A greasy helix flanked by charges, running into strands whose backbone is still open to hydrogen bonding, asks two different things of a binder. Along the helix, leucine, isoleucine and methionine side chains want to be covered by other nonpolar groups and shielded from water, while nearby arginines and glutamates want partners of opposite charge. Along the strands, polar backbone groups need hydrogen-bonding partners, and the side chains alternate between oily and polar. A good binder has to satisfy both surfaces at once.

The target is a minor tail protein from Streptosporangiaceae, possibly one domain of it, and the binder is a minibinder of 79 residues. All structures here are computed models, and whether a substitution strengthens, weakens or preserves binding is likewise a computed judgment, not a measurement.

Target sequence: MGTLDPTDTATLLRRIAALEKRLRAMQVIMTGGQYAHDESGGNRTVASTGAFLDYTGQPTVSIVVPASGKVRVSGGFSGYNNATGTSTLRVAPVLSGANTAAPTTANSASAAGDNNGAATDPVAVPRSTSRTKVYTDLTPGTTTFKLQGRISSGTTSTHAIQDSWLLVEPLP

Starting binder sequence: SPRWKVYSKLNDAEFDSLARQLDQLMRDTQQLKRDVRNSGLSDRTIAAMLERLEALERAIEQTQEYNREIHRLNDESNQ

The predicted pose of the binder on its target:
């Protein structure tokens, strides 16, 4: 290393850092207070025991993933099963657009498919559930998030996803 | 049918102000690149500073695109 004028080098480095800080401040302003949400009213039939699939009226939102690649995703529902037997209902987000990701059980909100335990004529007992996950390393750009649903077992017509919702929040 | 909304607390004037600030930041970055090139510092030091400034230019461009796209989506949500 030759002898450099510390003021000249230090001054230029300080100027670079100041520009970087200005950009970060603007990025924080752009992501702050943004969110997207959607809700599904009423009872929705769960389409599948084998895989996550679309259901009628499923919550769906689009946001622009910021440069940070970070997005907080929250979703939930109230679910039940009018038939005897053990089951689990799940909803999970599916991503499309600038990002593509399949739903997984690890990213799902889940609830017991529940009733009053009667041997005949069981009565639904709704159970509410939610899950929040922070996605990182997403590609910046417009991304659509939607919920898909499934059950673990049993007859789809006796299960319901009730009042599901989705909230997506870009993070700085 | 699915319903979605994008919400931002920023209005049209604030989106436009951010766009102007990003344009000025790009100009300031390009000026600093010129000052670095003309600094008389070693070639190695200049190259390191320019690499950092070129990364900053790419980040500014990405942020400009982000501002335009949020503005567009926010306008669509309000219609």
């Amino acid at each position: 290393m030759g002898t450099l004028d510390p003021t000249d080098t230090a001054t230029l480095l300080r100027r670079i850092a100041a520009l970087e800080k200005r950009l970060r401040a603007m990025q924080v302003i752009m992501t702050g207070g943004q969110y997207a949400h959607d809700e599904s009213g009423g009872n929705r039939t769960v389409a599948s025991t084998g895989a996550f699939l679309d259901y009628t009226g499923q919550p769906t939102v689009s946001i622009v993933v910021p440069a940070s690649g970070k997005v907080r995703v929250s979703g939930g529902f109230s679910g039940y099963n009018n038939a005897t037997g053990t089951s689990t209902l799940r909803v999970a987000p599916v991503l499309s657009g600038a990002n593509t990701a399949a739903p997984t059980t690890a990213n799902s909100a889940s609830a017991a498919g529940d009733n009053n335990g009667a041997a005949t004529d069981p009565v639904a007992v709704p159970r509410s559930t939610s899950r929040t996950k922070v996605y990182t390393d997403l590609t910046p750009g417009t991304t659509t998030f939607k919920l898909q649903g499934r059950i673990s077992s049993g007859t789809t017509s006796t299960h319901a996803i009730q009042d599901s919702w989705l909230l997506v929040e870009p993070l700085p | 049918s699915p319903r979605w909304k994008v919400y931002s607390k920023l209005n049209d004037a604030e989106f436009d102000s951010l766009a102007r600030q990003l344009d000025q930041l790009m100009r300031d970055t390009q000026q600093l690149k010129r000052d670095v090139r003309n600094s008389g510092l070693s070639d190695r030091t200049i190259a390191a500073m320019l690499e950092r400034l070129e990364a900053l230019e790419r980040a500014i461009e990405q942020t400009q695109e982000y501002n335009r796209e949020i503005h567009r989506l926010n306008d669509e949500s309000n219609q």

In the starting model, two binder helices lie against the target helix that contains Leu12, Ile16, Leu19, Leu23 and Met26. A short binder strand pairs through Tyr7 with the backbone of target Tyr35. This design is the first baseline, and each mutant is compared with the best design so far.

The first mutant carries R52F. Arg52 sits on the binder's second helix, where it packs on target Ile16 and forms a salt bridge with target Glu20. The R52F change is predicted to be neutral for binding, so the baseline stays as it is. Phe52 still packs on Ile16 and also lies against Glu20, but it has no charge to offer that acid. Extra nonpolar contact may make up for the lost salt bridge.

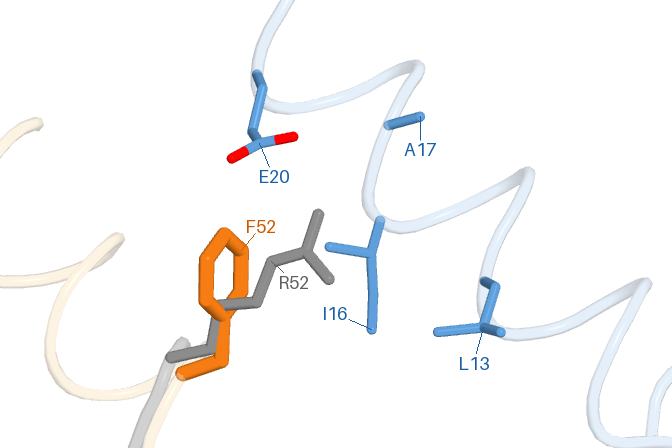
R52F, with target residues Ile16 and Glu20 among those drawn; the old side chain is gray, the new one orange and the target blue. Here and below, any dashes link polar atoms that lie close in one sampled model; only those that persist from model to model count as bonds in the text.

The next substitution, L22Q, falls on the binder's first helix. Leu22 packs on target Met26 and Met30, a typical oily contact. With L22Q in place, the complex is predicted to hold together as before, and the baseline is unchanged. Gln22 makes only slight contact with the two methionines. Since a polar side chain is tolerated here, Leu22 probably contributes little that its neighbors do not already supply.

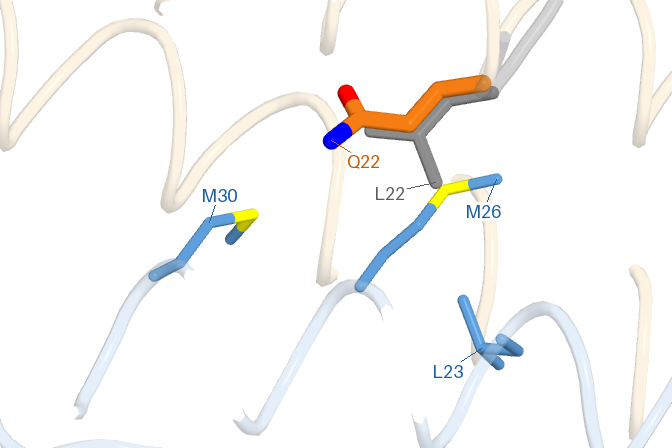
L22Q, shown with target residues Leu23, Met26 and Met30.

Two substitutions come together in the next mutant, Y66E and E69D, both on the second helix. Tyr66 packs on target Met30, Thr31, Val64, Val65 and Pro66. Glu69 packs on Val64 and hydrogen-bonds to Thr142. The double mutant is modelled as likely a tighter binder than the baseline, and it becomes the new baseline. The contacts do not explain this: Glu66 and Asp69 both rest on Val64, and the hydrogen bond to Thr142 is gone. Nor can the gain be assigned to either substitution, because they were not tested apart.

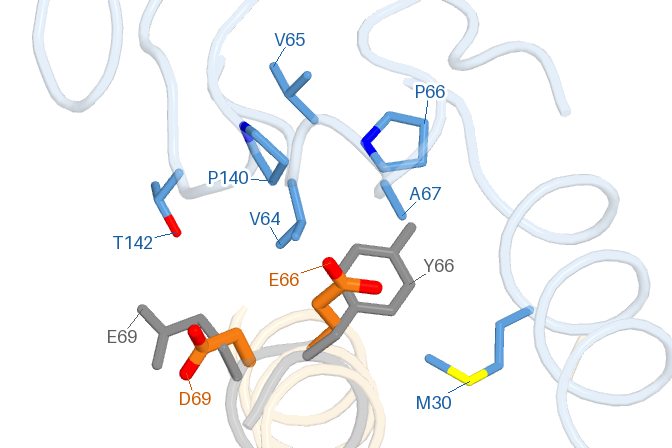
Y66E and E69D, shown with target residues including Met30, Val64, Pro66 and Thr142.

V6Y changes the binder's short strand. Val6 only grazes target Gln34, Tyr35, Ala36 and Ser62. The V6Y change is predicted to help binding, and the mutant is carried forward as the baseline. Tyr6 packs on Gln34 and Ile63 and hydrogen-bonds to Gln34. A likely reason is that tyrosine combines a broad aromatic surface with a polar hydroxyl, which suits a spot where an oily and a polar residue lie side by side.

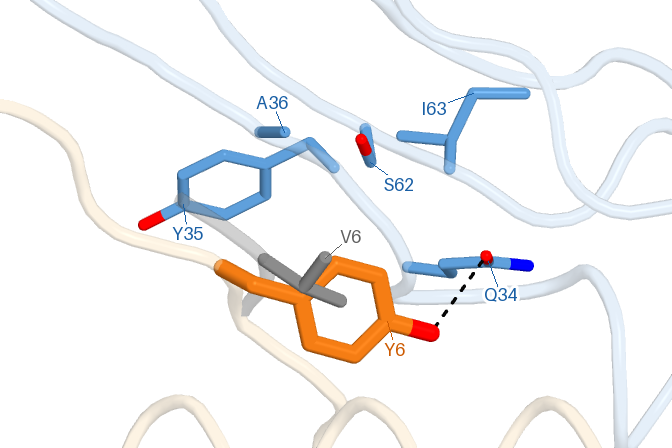
V6Y, shown with target residues including Gln34, Tyr35 and Ile63.

A triple mutant follows, with W4K, K5R and D69S. Trp4, in the loop before the strand, packs on target Val61. Lys5, beside it, pairs through its backbone with His37, and Asp69 packs on Val64. Owing to W4K, K5R and D69S together, the complex is predicted to strengthen, and this mutant becomes the baseline. Lys4 hardly touches the target, and Ser69 still reaches Val64. Arg5 keeps the backbone pairing and adds a salt bridge with Asp38 and a hydrogen bond to the backbone of Thr60. Those new polar contacts make K5R the likeliest contributor, though the three substitutions are not separated.

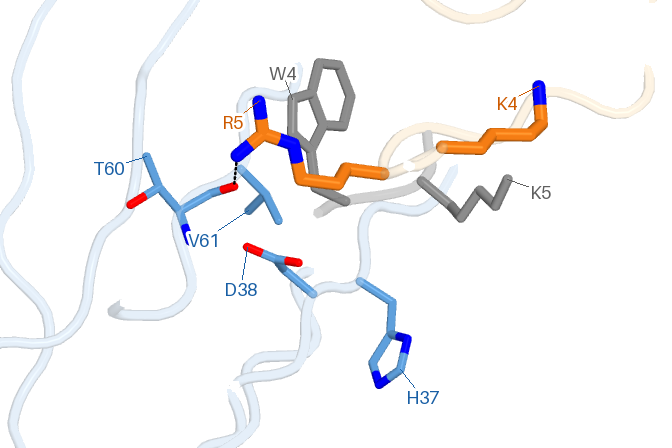
W4K and K5R, shown with target residues His37, Asp38, Thr60 and Val61.

At position 70 on the second helix, the substitution is I70Y. Ile70 packs on target Met30, Gln34 and Val64. The I70Y mutant is predicted to be a likely tighter binder than the baseline, whose place it takes. Tyr70 keeps all three packing contacts and adds a hydrogen bond to the backbone of Val64. As at position 6, an aromatic ring with a polar group probably suits this mixed surface better than a purely aliphatic side chain.

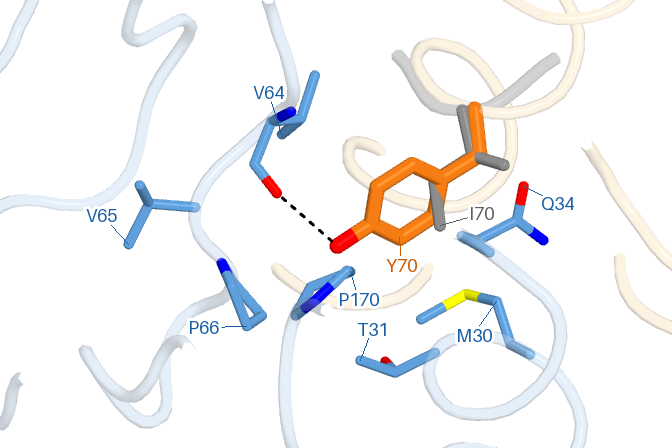
I70Y, shown with target residues including Met30, Gln34 and Val64.

Two histidines enter together in the R5H and Y7H mutant. Arg5 has the salt bridge with Asp38 and the hydrogen bond to the backbone of Thr60, while Tyr7 pairs through its backbone with Tyr35 and packs on it. The paired R5H and Y7H change is predicted to hurt binding, and the baseline stands. His7 keeps both kinds of contact with Tyr35. His5 still hydrogen-bonds to Asp38, but its salt bridge and its link to Thr60 are lost, as is a salt bridge from binder Arg3 to Asp38. Weaker charge pairing with Asp38 is a plausible cause, although a contribution from Y7H cannot be excluded.

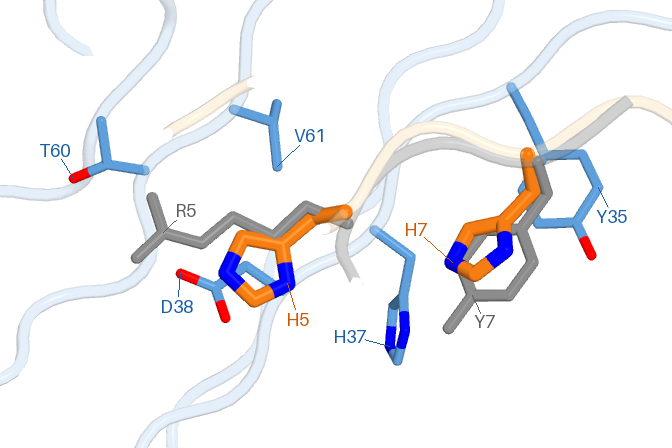
R5H and Y7H, shown with target residues including Tyr35, Asp38 and Thr60.

S69W returns to a position already altered twice. Ser69 now touches target Val64 only lightly. Owing to S69W, the complex is predicted to weaken, so Ser69 remains. Trp69 packs more fully on Val64, which by itself might look favorable. The listed contacts do not show what offsets it; one possibility is that so large a nonpolar side chain leaves much of its surface exposed to water.

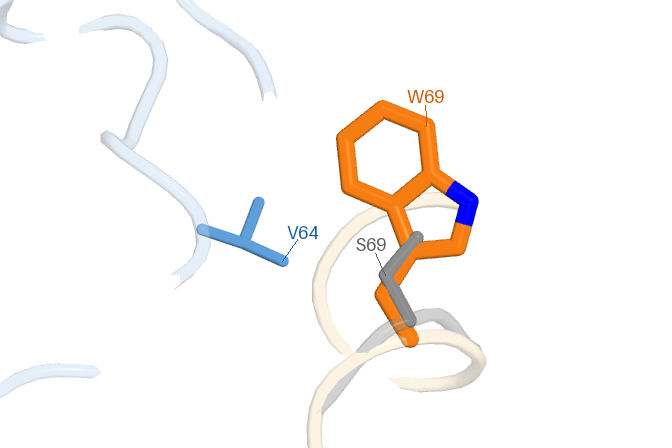
S69W, shown with target residue Val64.

L53R puts a charge on the side of the second helix. Leu53 packs on target Ile16. The L53R mutant is predicted to bind about on par with the baseline, which is kept. Arg53 makes no steady contact with the target, so the oily contact is lost at no visible cost. Leu53 is probably a minor part of the interface.

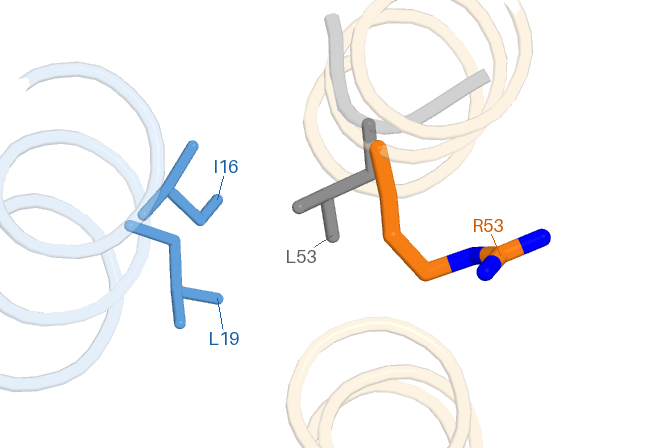
L53R, shown with target residues Ile16 and Leu19.

K9L and L32M are tested as a pair. Lys9, just after the strand, pairs through its backbone with target Gly33 and packs on it. Leu32, on the first helix, packs on Arg15, Ile16 and Leu19. The combined K9L and L32M change is predicted to be neutral for binding, and the baseline does not move. Leu9 keeps both contacts with Gly33, and Met32 keeps its three neighbors while adding Leu12. Similar nonpolar character may explain the tolerance at position 32, but a paired test could also hide two small, opposite effects.

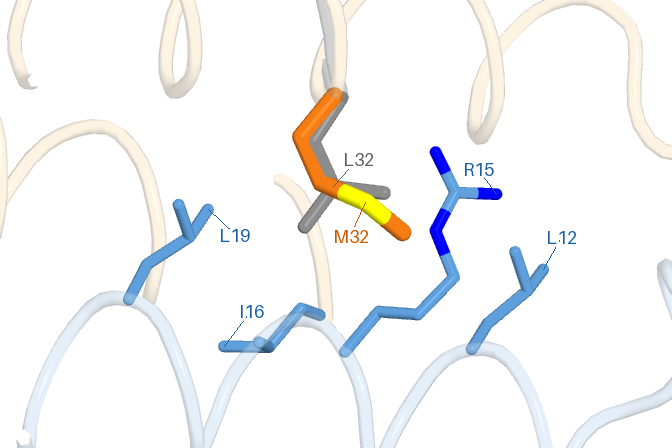
L32M, shown with target residues Leu12, Arg15, Ile16 and Leu19.

R5H appears again, this time with S8N. Arg5 makes the same contacts with His37, Asp38 and Thr60 as before, and Ser8 hydrogen-bonds to target Gln34. Owing to R5H and S8N, the complex is predicted to weaken greatly, and neither substitution is kept. His5 retains only its backbone pairing with His37, losing every contact with Asp38 and Thr60. Asn8 packs on Gln34 but no longer hydrogen-bonds to it. Loss of the charged contact with Asp38 probably matters, as in the earlier histidine mutant, but S8N may share the blame.

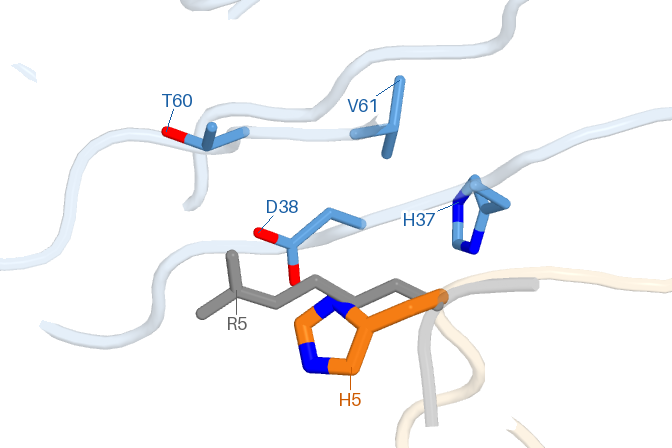
R5H, shown with target residues His37, Asp38, Thr60 and Val61.

L56W enlarges a side chain in the middle of the second helix. Leu56 packs on target Leu19, Glu20 and Leu23. The L56W mutant is predicted to be likely on par with the baseline, which is retained. Trp56 touches the same three residues. Both side chains are large and nonpolar, which probably accounts for the similar result.

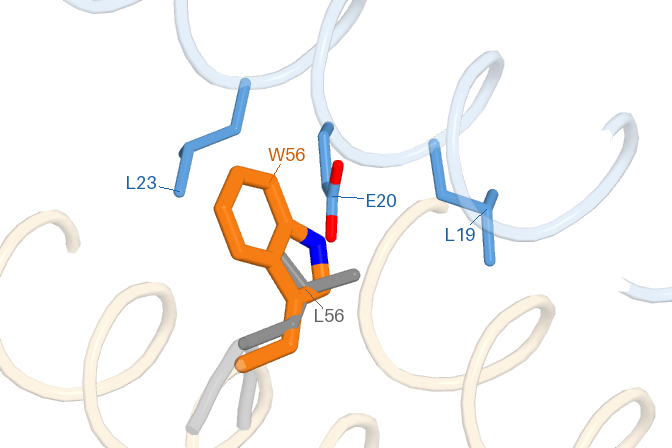
L56W, shown with target residues Leu19, Glu20 and Leu23.

Y70H revisits position 70. Tyr70 packs on target Met30, Gln34 and Val64 and hydrogen-bonds to the backbone of Val64. The Y70H change is predicted to hurt binding severely, and Tyr70 stays. His70 packs on the same three residues and gains a hydrogen bond to Gln34, but loses the one to Val64. Histidine is also smaller and more polar than tyrosine, so it probably covers the oily part of this site less well.

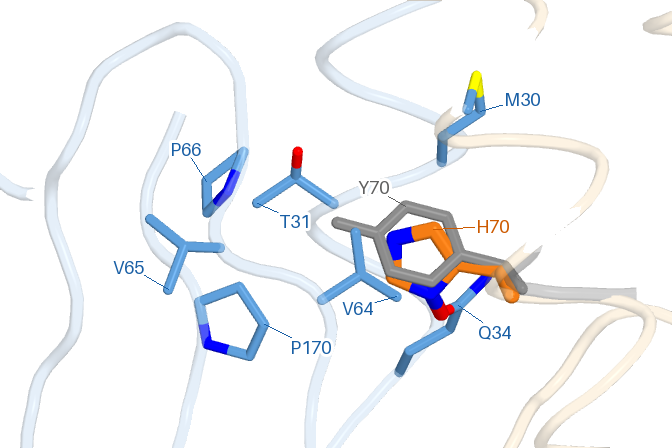
Y70H, shown with target residues including Met30, Gln34 and Val64.

D35Q removes a negative charge from the first helix. Asp35 forms a salt bridge with target Arg15. With D35Q, the complex is predicted to stay intact as before, and the baseline remains. Gln35 replaces the salt bridge with a hydrogen bond to Arg15, and that neutral polar contact is apparently enough here.

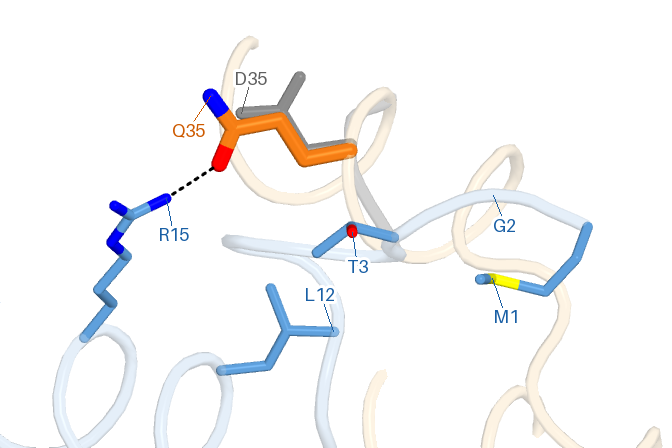
D35Q, shown with target residues including Leu12 and Arg15.

Q21N shortens a polar side chain on the first helix. Gln21 packs on target Met26. The Q21N mutant is predicted to bind about as well as the baseline, which is unchanged. Asn21 barely reaches Met26, which suggests that this contact carries little weight.

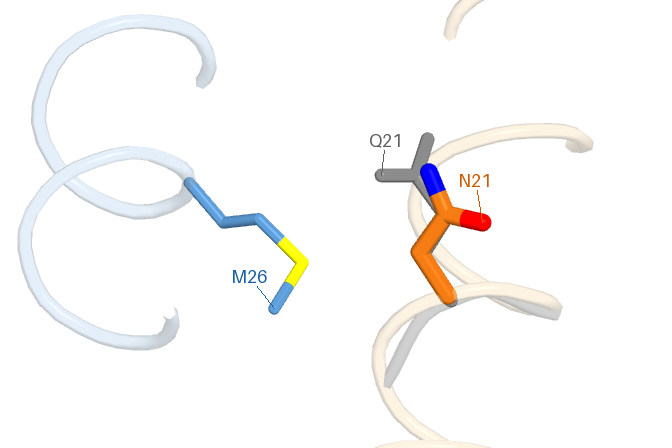
Q21N, shown with target residue Met26.

L53I exchanges one aliphatic side chain for another of the same size. Leu53 packs on target Ile16. The L53I change is predicted to be neutral for binding, and the baseline is kept. Ile53 maintains the contact, and since arginine is also tolerated here, the position seems undemanding.

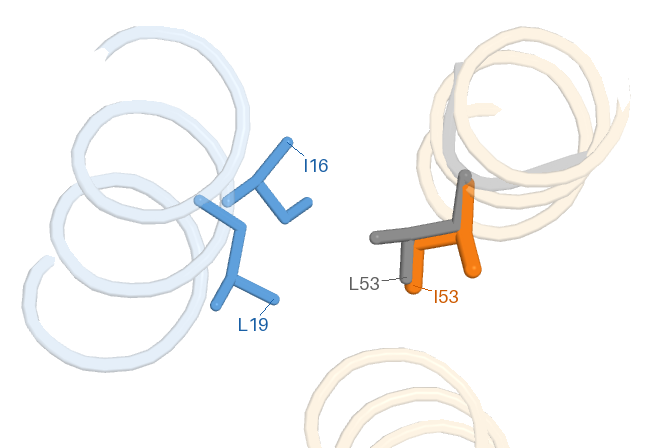
L53I, shown with target residues Ile16 and Leu19.

The overall best design is therefore the I70Y mutant, which also carries W4K, K5R, V6Y, Y66E and the serine at position 69. It is predicted to bind far better than the starting design.

Final binder sequence: SPRKRYYSKLNDAEFDSLARQLDQLMRDTQQLKRDVRNSGLSDRTIAAMLERLEALERAIEQTQEENRSYHRLNDESNQ

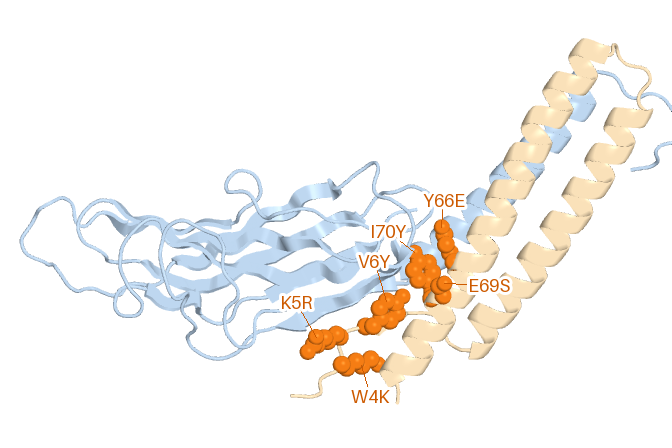
The whole final complex, with the target pale blue, the binder pale orange and the side chains that differ from the start shown as orange spheres.

What this target wants, as far as the predictions show, is a nonpolar helical face joined to a strand edge rich in specific polar contacts. On the helices, Leu25, Leu32, Met49, Leu56 and Ile60 cover the target's oily ridge from Leu12 to Met26. The predictions favor large nonpolar side chains there, with some freedom of shape: tryptophan serves at position 56, and methionine appears acceptable at 32. Positions 21, 22 and 53 are more permissive, and at 35 and 52 the salt bridges to Arg15 and Glu20 can be replaced without a predicted loss.

The clearest preferences lie around the strands. Positions 6 and 70 favor tyrosine, which can pack on oily residues and hydrogen-bond as well. At position 5 the predictions favor arginine, facing Asp38 and the backbone of Thr60; histidine there accompanies both losses in which it was tried, though each time with a second substitution. Ser8, which hydrogen-bonds to Gln34, is best left alone until S8N is tested by itself. Glutamate at 66 belongs to a favorable pair, but its own share is unknown. At 69, a small serine is favored over tryptophan. The predictions advise against histidine at position 70 and against assuming that a larger side chain, or one more contact, must improve binding.